# Substitutions in a minibinder against a DUF6318 protein

The target, a DUF6318 domain-containing protein from Intrasporangium: MTSTSVAPTTSALRATTTVDPVLARIPAAARAETMEGAAAYAAFYLRQLNEASKAGDPTLLDGLAMASCPMCATFYNSVSSLQAERQHHVGDALKVTDFEPLSFVDGKRTALVRVKLYAVPIVDAAGRQVDTTEADSGAFVATLAYEGRWYISRLQVAK

The starting design, a 65-residue minibinder: MLKQFFIQNRFPIKHLIETKGYSFEEIKKEFYKIFDDIVSESEDKEEYKKEFDEFLDEIEKKYGK

Predicted starting complex, target first:
């Protein structure tokens, strides 16, 4: 499994429409190299975080953020821990309520994504509740980088 | 919001200590770096700092050695 340099090339030749199922999920509106596309991509990333947590599957976040994004790494690790414990969120713990571009100067691209957080059960493989998320509301500021497509390069609390 | 975020992420900390053998001090150091990045442009950085310190104290009591 570790010698992955060969597999991507083969996959690109056979699955020209979708090389990675997660990347195929990116909405058309979130693909354009525009300020609106960047903001839509940031919203998509947070929606994917919710889906990954509901599935207990961190691969739903693969390729969406740069390794240099600390908060993105903690989100990936959170979902990895859910998977390792065979746990998942029951319901939508996070919903995007609004998003908009913030700053697009000198290659720096930021977007605001407003979210609402809900208290939902976290259950194990036996269906037993082992924890709960908490309700809140707030926003993230995402920094976007375009390298052939969008990536989250930084994610911060807004305020 | 930040407290909710770190509560959701306590399982990665538990895993690092119990399975990977990291000390709580190593994890705390890394989490302060993450915190500084997350709130670097916030007007409420001191309020977030208090919440973050409380979160790490709770984690230390539960999983620290």
């Amino acid at each position: 499994m570790t010698s992955t340099s060969v597999a991507p090339t083969t996959s690109a030749l056979r699955a020209t429409t979708t090389v990675d199922p997660v990347l195929a999920r990116i909405p058309a509106a979130a693909r354009a190299e525009t300020m609106e596309g960047a903001a839509a991509y940031a919203a998509f990333y947070l929606r994917q975080l919710n889906e990954a947590s509901k599935a207990g599957d961190p691969t739903l976040l693969d390729g969406l953020a740069m390794a240099s994004c600390p908060m993105c790494a903690t989100f990936y690790n959170s979902v990895s821990s859910l998977q390792a414990e065979r746990q998942h969120h029951v319901g939508d713990a996070l919903k995007v309520t609004d998003f908009e571009p913030l700053s697009f100067v000198d290659g720096k691209r930021t977007a605001l994504v407003r979210v609402k957080l809900y208290a939902v059960p976290i259950v194990d493989a036996a269906g037993r509740q082992v924890d709960t998320t908490e309700a809140d509301s707030g926003a993230f500021v995402a920094t976007l980088a375009y390298e052939g497509r969008w990536y989250i390069s930084r994610l911060q609390v807004a305020k | 919001m930040l407290k909710q975020f770190f509560i959701q992420n306590r399982f990665p900390i538990k895993h690092l200590i119990e399975t990977k053998g990291y000390s709580f001090e190593e994890i705390k150091k890394e989490f302060y770096k993450i915190f500084d990045d997350i709130v670097s442009e916030s007007e409420d950085k001191e309020e977030y700092k208090k919440e973050f310190d409380e979160f790490l104290d709770e984690i230390e009591k539960k999983y620290g050695k």

The site spans a helical stretch of the target, from P70 to E85, and neighboring strands and loops around E134, F140 and V157. The binder meets it mainly with its first two helices and the loop after them. All structures and effects on binding here are computed estimates, not measurements. Each step is compared with the working design, the best so far.

## Step 1

If we change Q to M at position 8 and P to L at position 12, do we lose predicted affinity?

Prediction: No, we gain a great deal. In the first helix, Q8 touches the target's T133, whereas M8 lies against target L49, F75 and S78, a largely nonpolar patch suited to methionine. L12 trades target S81 for N77, keeps S78, and may steady the helix by replacing proline. Either could be responsible, and both enter the working design.

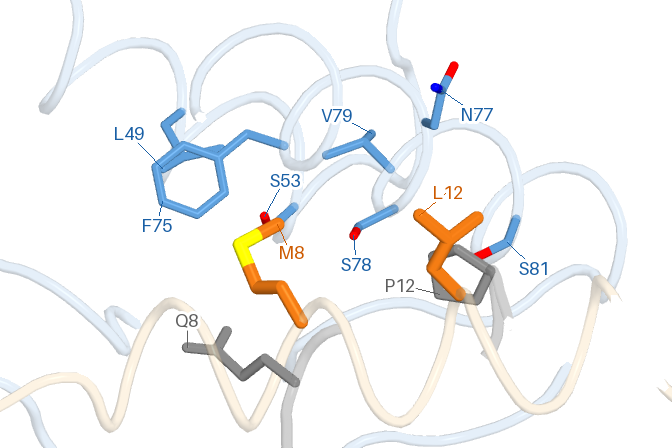
Q to M at position 8 and P to L at position 12 near target L49, F75, N77 and S78, with old side chains gray, new ones orange and target residues blue. These views use one predicted model apiece and draw its polar contacts as dashes; the text follows the consensus of the predictions, so the two can differ.

## Step 2

With N to E at position 9 and L to N at position 12, would you expect a stronger or weaker binder?

Prediction: Weaker. E9 keeps a hydrogen bond to target T74 and adds one to S78, while N12 adds one to target S81. These may not repay the cost of shedding water and giving up leucine's nonpolar surface. Neither substitution is kept.

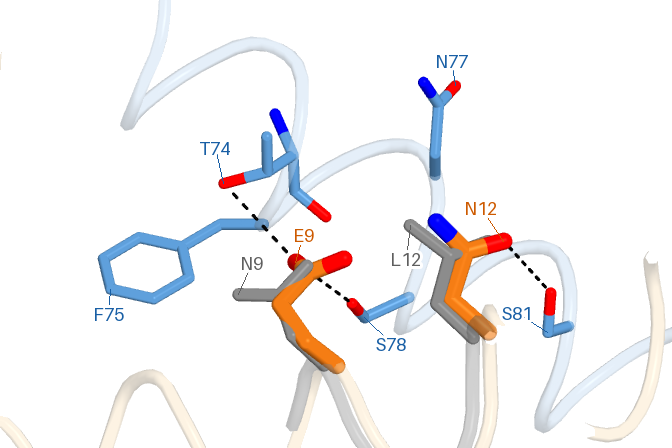
N to E at position 9 and L to N at position 12, with target T74, N77, S78 and S81.

## Step 3

Is modelled binding preserved, improved or reduced following Q to K at position 4 and I to P at position 7?

Prediction: Preserved. Position 4 leaves target L94 and L117 for D136, while P7 touches target T133 and E134 as isoleucine does. Gains elsewhere, including binder F5 against target F140, may offset the losses. The working design stays.

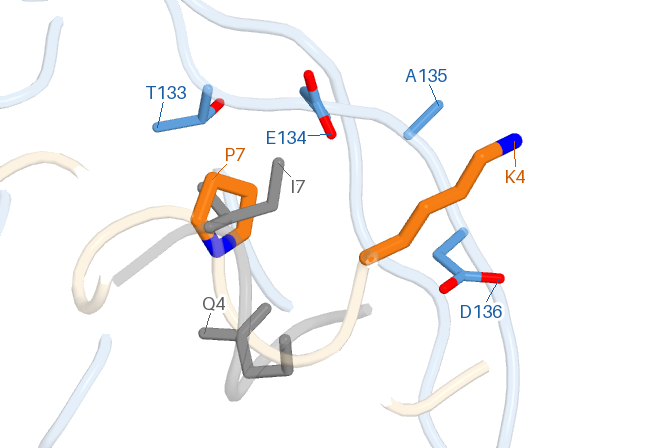
Q to K at position 4 and I to P at position 7 near target T133, E134 and D136, with the old binder laid onto the new pose.

## Step 4

Is predicted binding enhanced by I to N at position 34 with D to E at position 37?

Prediction: No, it is greatly diminished. In the second helix, I34 rests on target P70 and T74, but polar N34 reaches only P70. E37 retains aspartate's salt bridge to target R154. Lost nonpolar contact or a poorer fit of the longer acid could be responsible, and both are dropped.

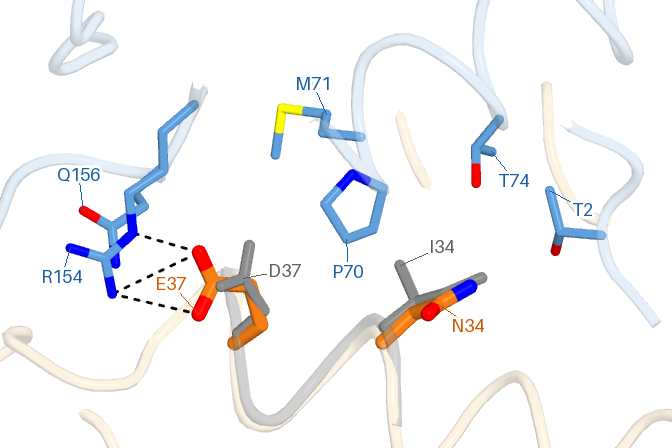
I to N at position 34 and D to E at position 37, with target P70, T74, R154 and Q156.

## Step 5

True or false: I to E at position 7 with S to T at position 40 is expected to favor binding.

Prediction: False; the pair disfavors it. I7 lies against target T133 and E134, and E7 brings a like charge close to E134. In the loop, T40 touches target Q156 but lacks serine's hydrogen bonds to it and R154. Either could hurt, and neither is kept.

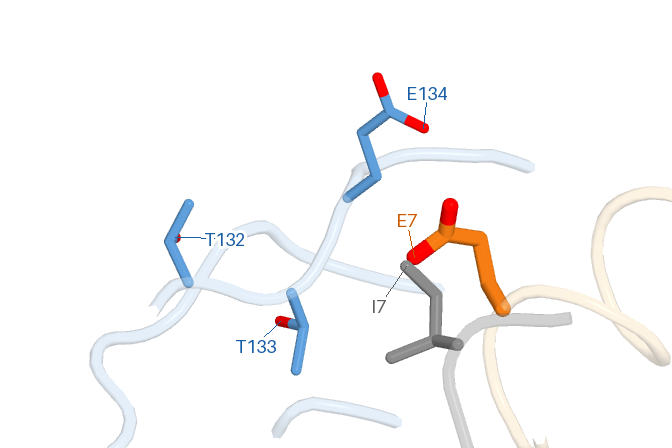
I to E at position 7, with target T132, T133 and E134.

## Step 6

Is the variant with I to L at position 34 predicted to be the better binder?

Prediction: No, it is worse and is set aside. L34 still touches target P70 and T74, but the binder's K3 loses its salt bridge to target E134, and N9 its hydrogen bond to target T74. Isoleucine's branching may seat the helices better.

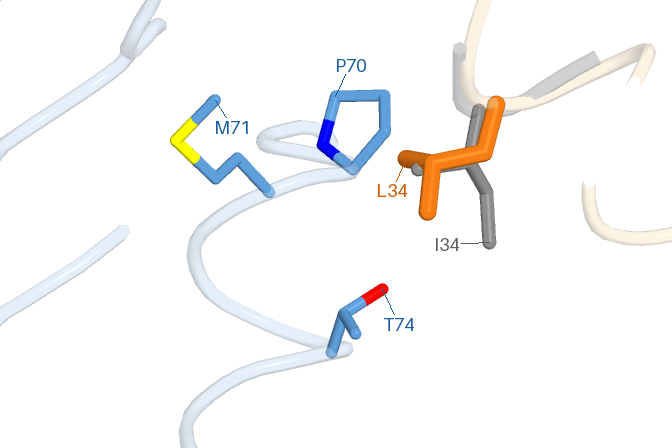
I to L at position 34, with target P70, M71 and T74.

## Step 7

If we change E to L at position 43, do we lose predicted affinity?

Prediction: No, we gain it. In the loop, E43 only grazes target K159, and L43 lightly brushes V157 as well. The pose shifts: binder Q4 meets target F140 and hydrogen-bonds to the A139 backbone, while binder I7 reaches target L117. The benefit may come from this reseating. L43 joins the working design.

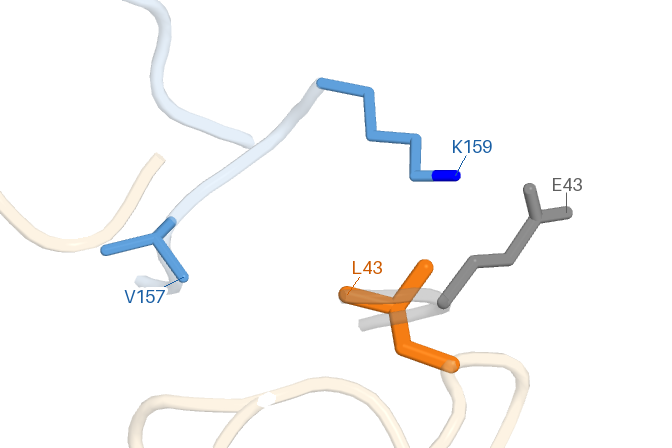
E to L at position 43, with target V157 and K159.

## Step 8

With M to A at position 8 and I to V at position 38, would you expect a stronger or weaker binder?

Prediction: Much weaker. M8 by now nestles among target F75, L94, L117 and F140, whereas A8 has only a backbone hydrogen bond to S78. V38 retains isoleucine's contacts with target M71 and V157. Emptying the hydrophobic patch is the likelier cause, though it is not isolated. Both are discarded.

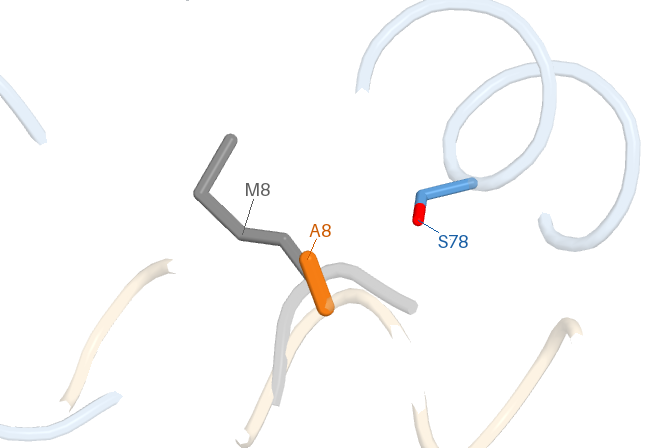
M to A at position 8 near target S78, with the old binder laid onto the new pose.

## Step 9

Is modelled binding preserved, improved or reduced following F to R at position 5?

Prediction: Sharply reduced. F5 presses on target M71, while R5 merely skims V157. The pose shifts, and binder Q4 loses target A139 and F140. A charged side chain probably cannot replace the ring on this nonpolar surface, so F5 stays.

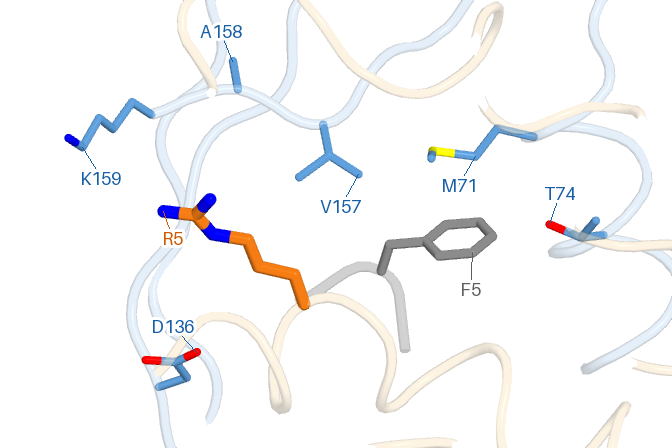
F to R at position 5, with target M71, T74 and V157.

## Step 10

Is predicted binding enhanced by K to R at position 3?

Prediction: No, it is essentially unaltered. K3 touches target D136, and R3 forms salt bridges with both D136 and E134. Such pairs may add little where water competes for them. The working design keeps lysine.

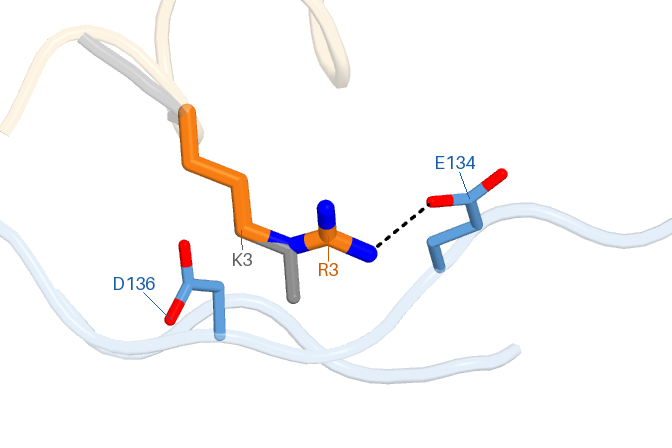
K to R at position 3, with target E134 and D136.

## Step 11

True or false: N to S at position 9 with F to P at position 11 is expected to favor binding.

Prediction: True, by a wide margin. S9 gives up asparagine's hydrogen bonds to target T74 and S78. F11 spreads over target S81, L82, E85 and Q87, while P11 touches only L82. Meanwhile binder F5 gains target F140, L155 and Q156. The smaller residues may let the helix settle better, though neither can be credited alone. Both enter the working design.

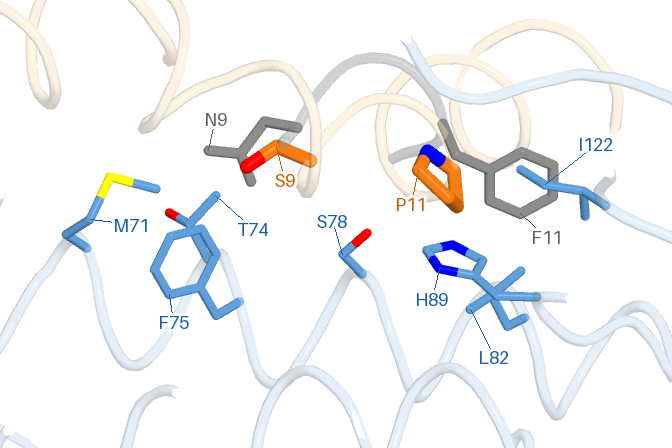
N to S at position 9 and F to P at position 11, with target T74, F75, S78 and L82.

## Step 12

Is the variant with S to A at position 40 predicted to be the better binder?

Prediction: No, it is worse. Both residues make only glancing contact with target Q156, alanine with V157 too, which explains little. Serine's hydroxyl may help shape the loop, and it stays.

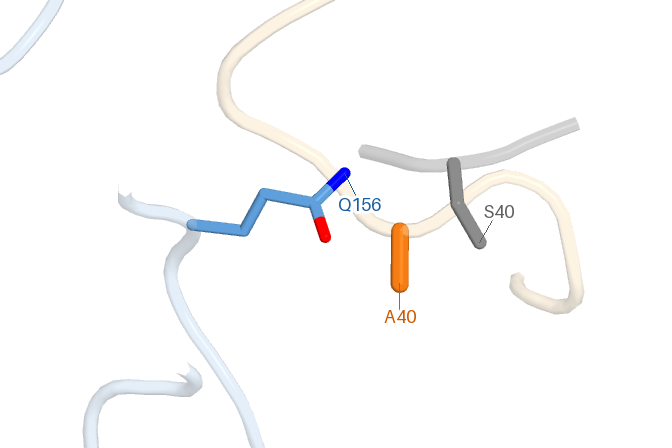
S to A at position 40, with target Q156.

## Step 13

If we change R to K at position 10, do we lose predicted affinity?

Prediction: Yes, affinity falls. R10 forms salt bridges with target D131 and E134. K10 keeps only the first and hydrogen-bonds to the target's T132 backbone. Arginine's broad charged tip probably spans the two acids better, and it is retained.

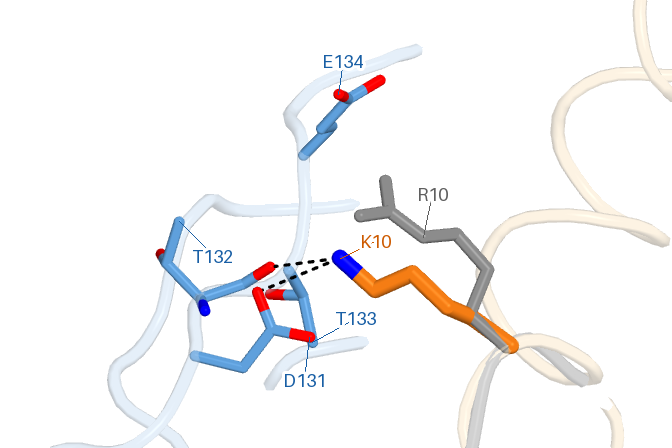
R to K at position 10, with target D131, T132 and E134.

## Step 14

With S to A at position 40 and E to F at position 58, would you expect a stronger or weaker binder?

Prediction: Weaker. A40 now sits against target Q156 and forms a backbone hydrogen bond with V157. In the third helix, F58 removes a like charge near target E134 but finds no lasting contact. The loss matches that of A40 alone in direction, and neither substitution is kept.

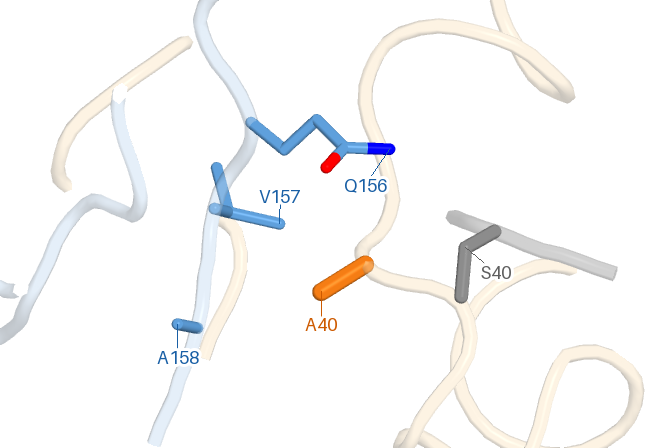
S to A at position 40, with target Q156, V157 and A158.

## Step 15

Is modelled binding preserved, improved or reduced following M to G at position 1?

Prediction: Preserved. M1 scarcely meets target D136, S137 and V157, so its side chain seems dispensable. G1 gains a backbone hydrogen bond to target A139 as binder Q4 loses its own. The working design stays.

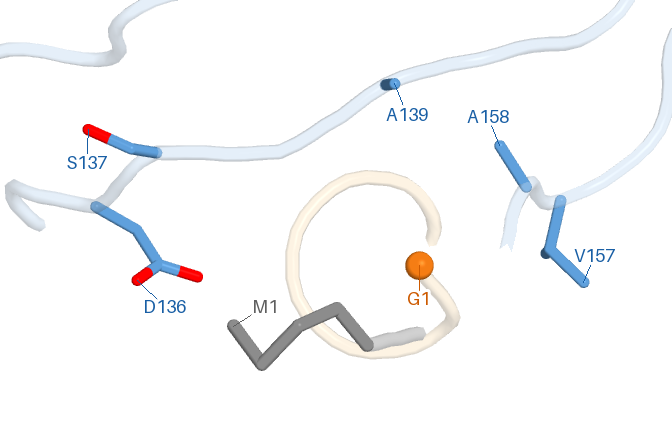
M to G at position 1, with target D136, S137, A139 and V157.

## Step 16

Is predicted binding enhanced by Q to I at position 4 with R to K at position 10?

Prediction: No, it is diminished. I4 keeps target G138 and F140 and adds L117 and D136, but forfeits glutamine's hydrogen bond to A139. K10 again misses target E134, which may suffice to explain the decline. Both are dropped.

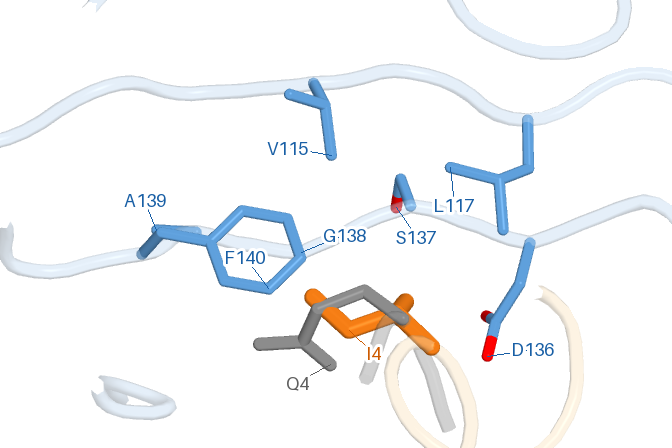
Q to I at position 4, with target L117, D136, G138, A139 and F140.

## Step 17

True or false: M to G at position 1 with Q to I at position 4 is expected to favor binding.

Prediction: False; binding is about the same. I4 again trades glutamine's hydrogen bond for wider packing, including target L117, while G1 bonds to the backbones of target A139 and A158. Isoleucine thus seems tolerated, at least alongside glycine. The working design stays.

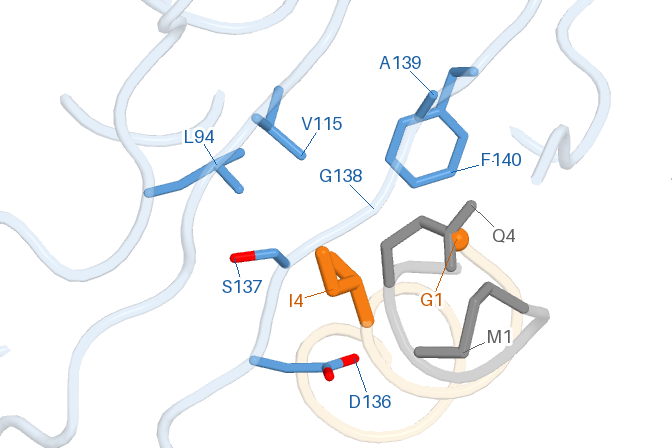
M to G at position 1 and Q to I at position 4, with target D136, S137, A139 and F140.

## What the target wants

The best design comes from step 11: MLKQFFIMSRPLIKHLIETKGYSFEEIKKEFYKIFDDIVSESLDKEEYKKEFDEFLDEIEKKYGK

It carries M8, S9, P11, L12 and L43, has a confidently modelled interface, and is predicted to bind far better than the starting design.

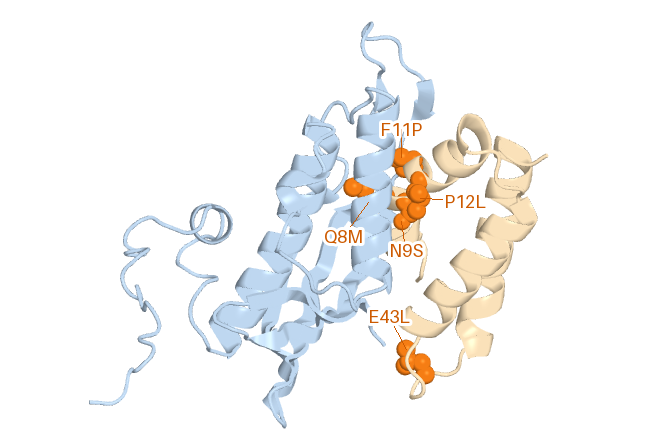
The final complex, with the target pale blue, the binder pale orange and side chains that differ from the start as orange spheres.

The predictions favor a hydrophobic center on the binder's first helix: an aromatic ring at position 5 against target M71, F140 and V157, and a long nonpolar side chain at position 8 against target L49, F75 and L94. Nearby, they favor compact S9 and P11 together, L12 over target N77 and S78, and arginine at position 10 to span target D131 and E134.

Further along the binder, they favor isoleucine at position 34 on target P70, serine at 40 and leucine at 43. Binder D37 and I38 hold the target's R154 to V157 stretch, though neither is tested alone. Binder positions 1, 3 and 4 appear more forgiving.

The predictions argue against a charge at position 5 and, less certainly, against a small residue at 8 or an acid at 7 beside target E134. Extra hydrogen bonds and salt bridges do not by themselves promise better modelled binding.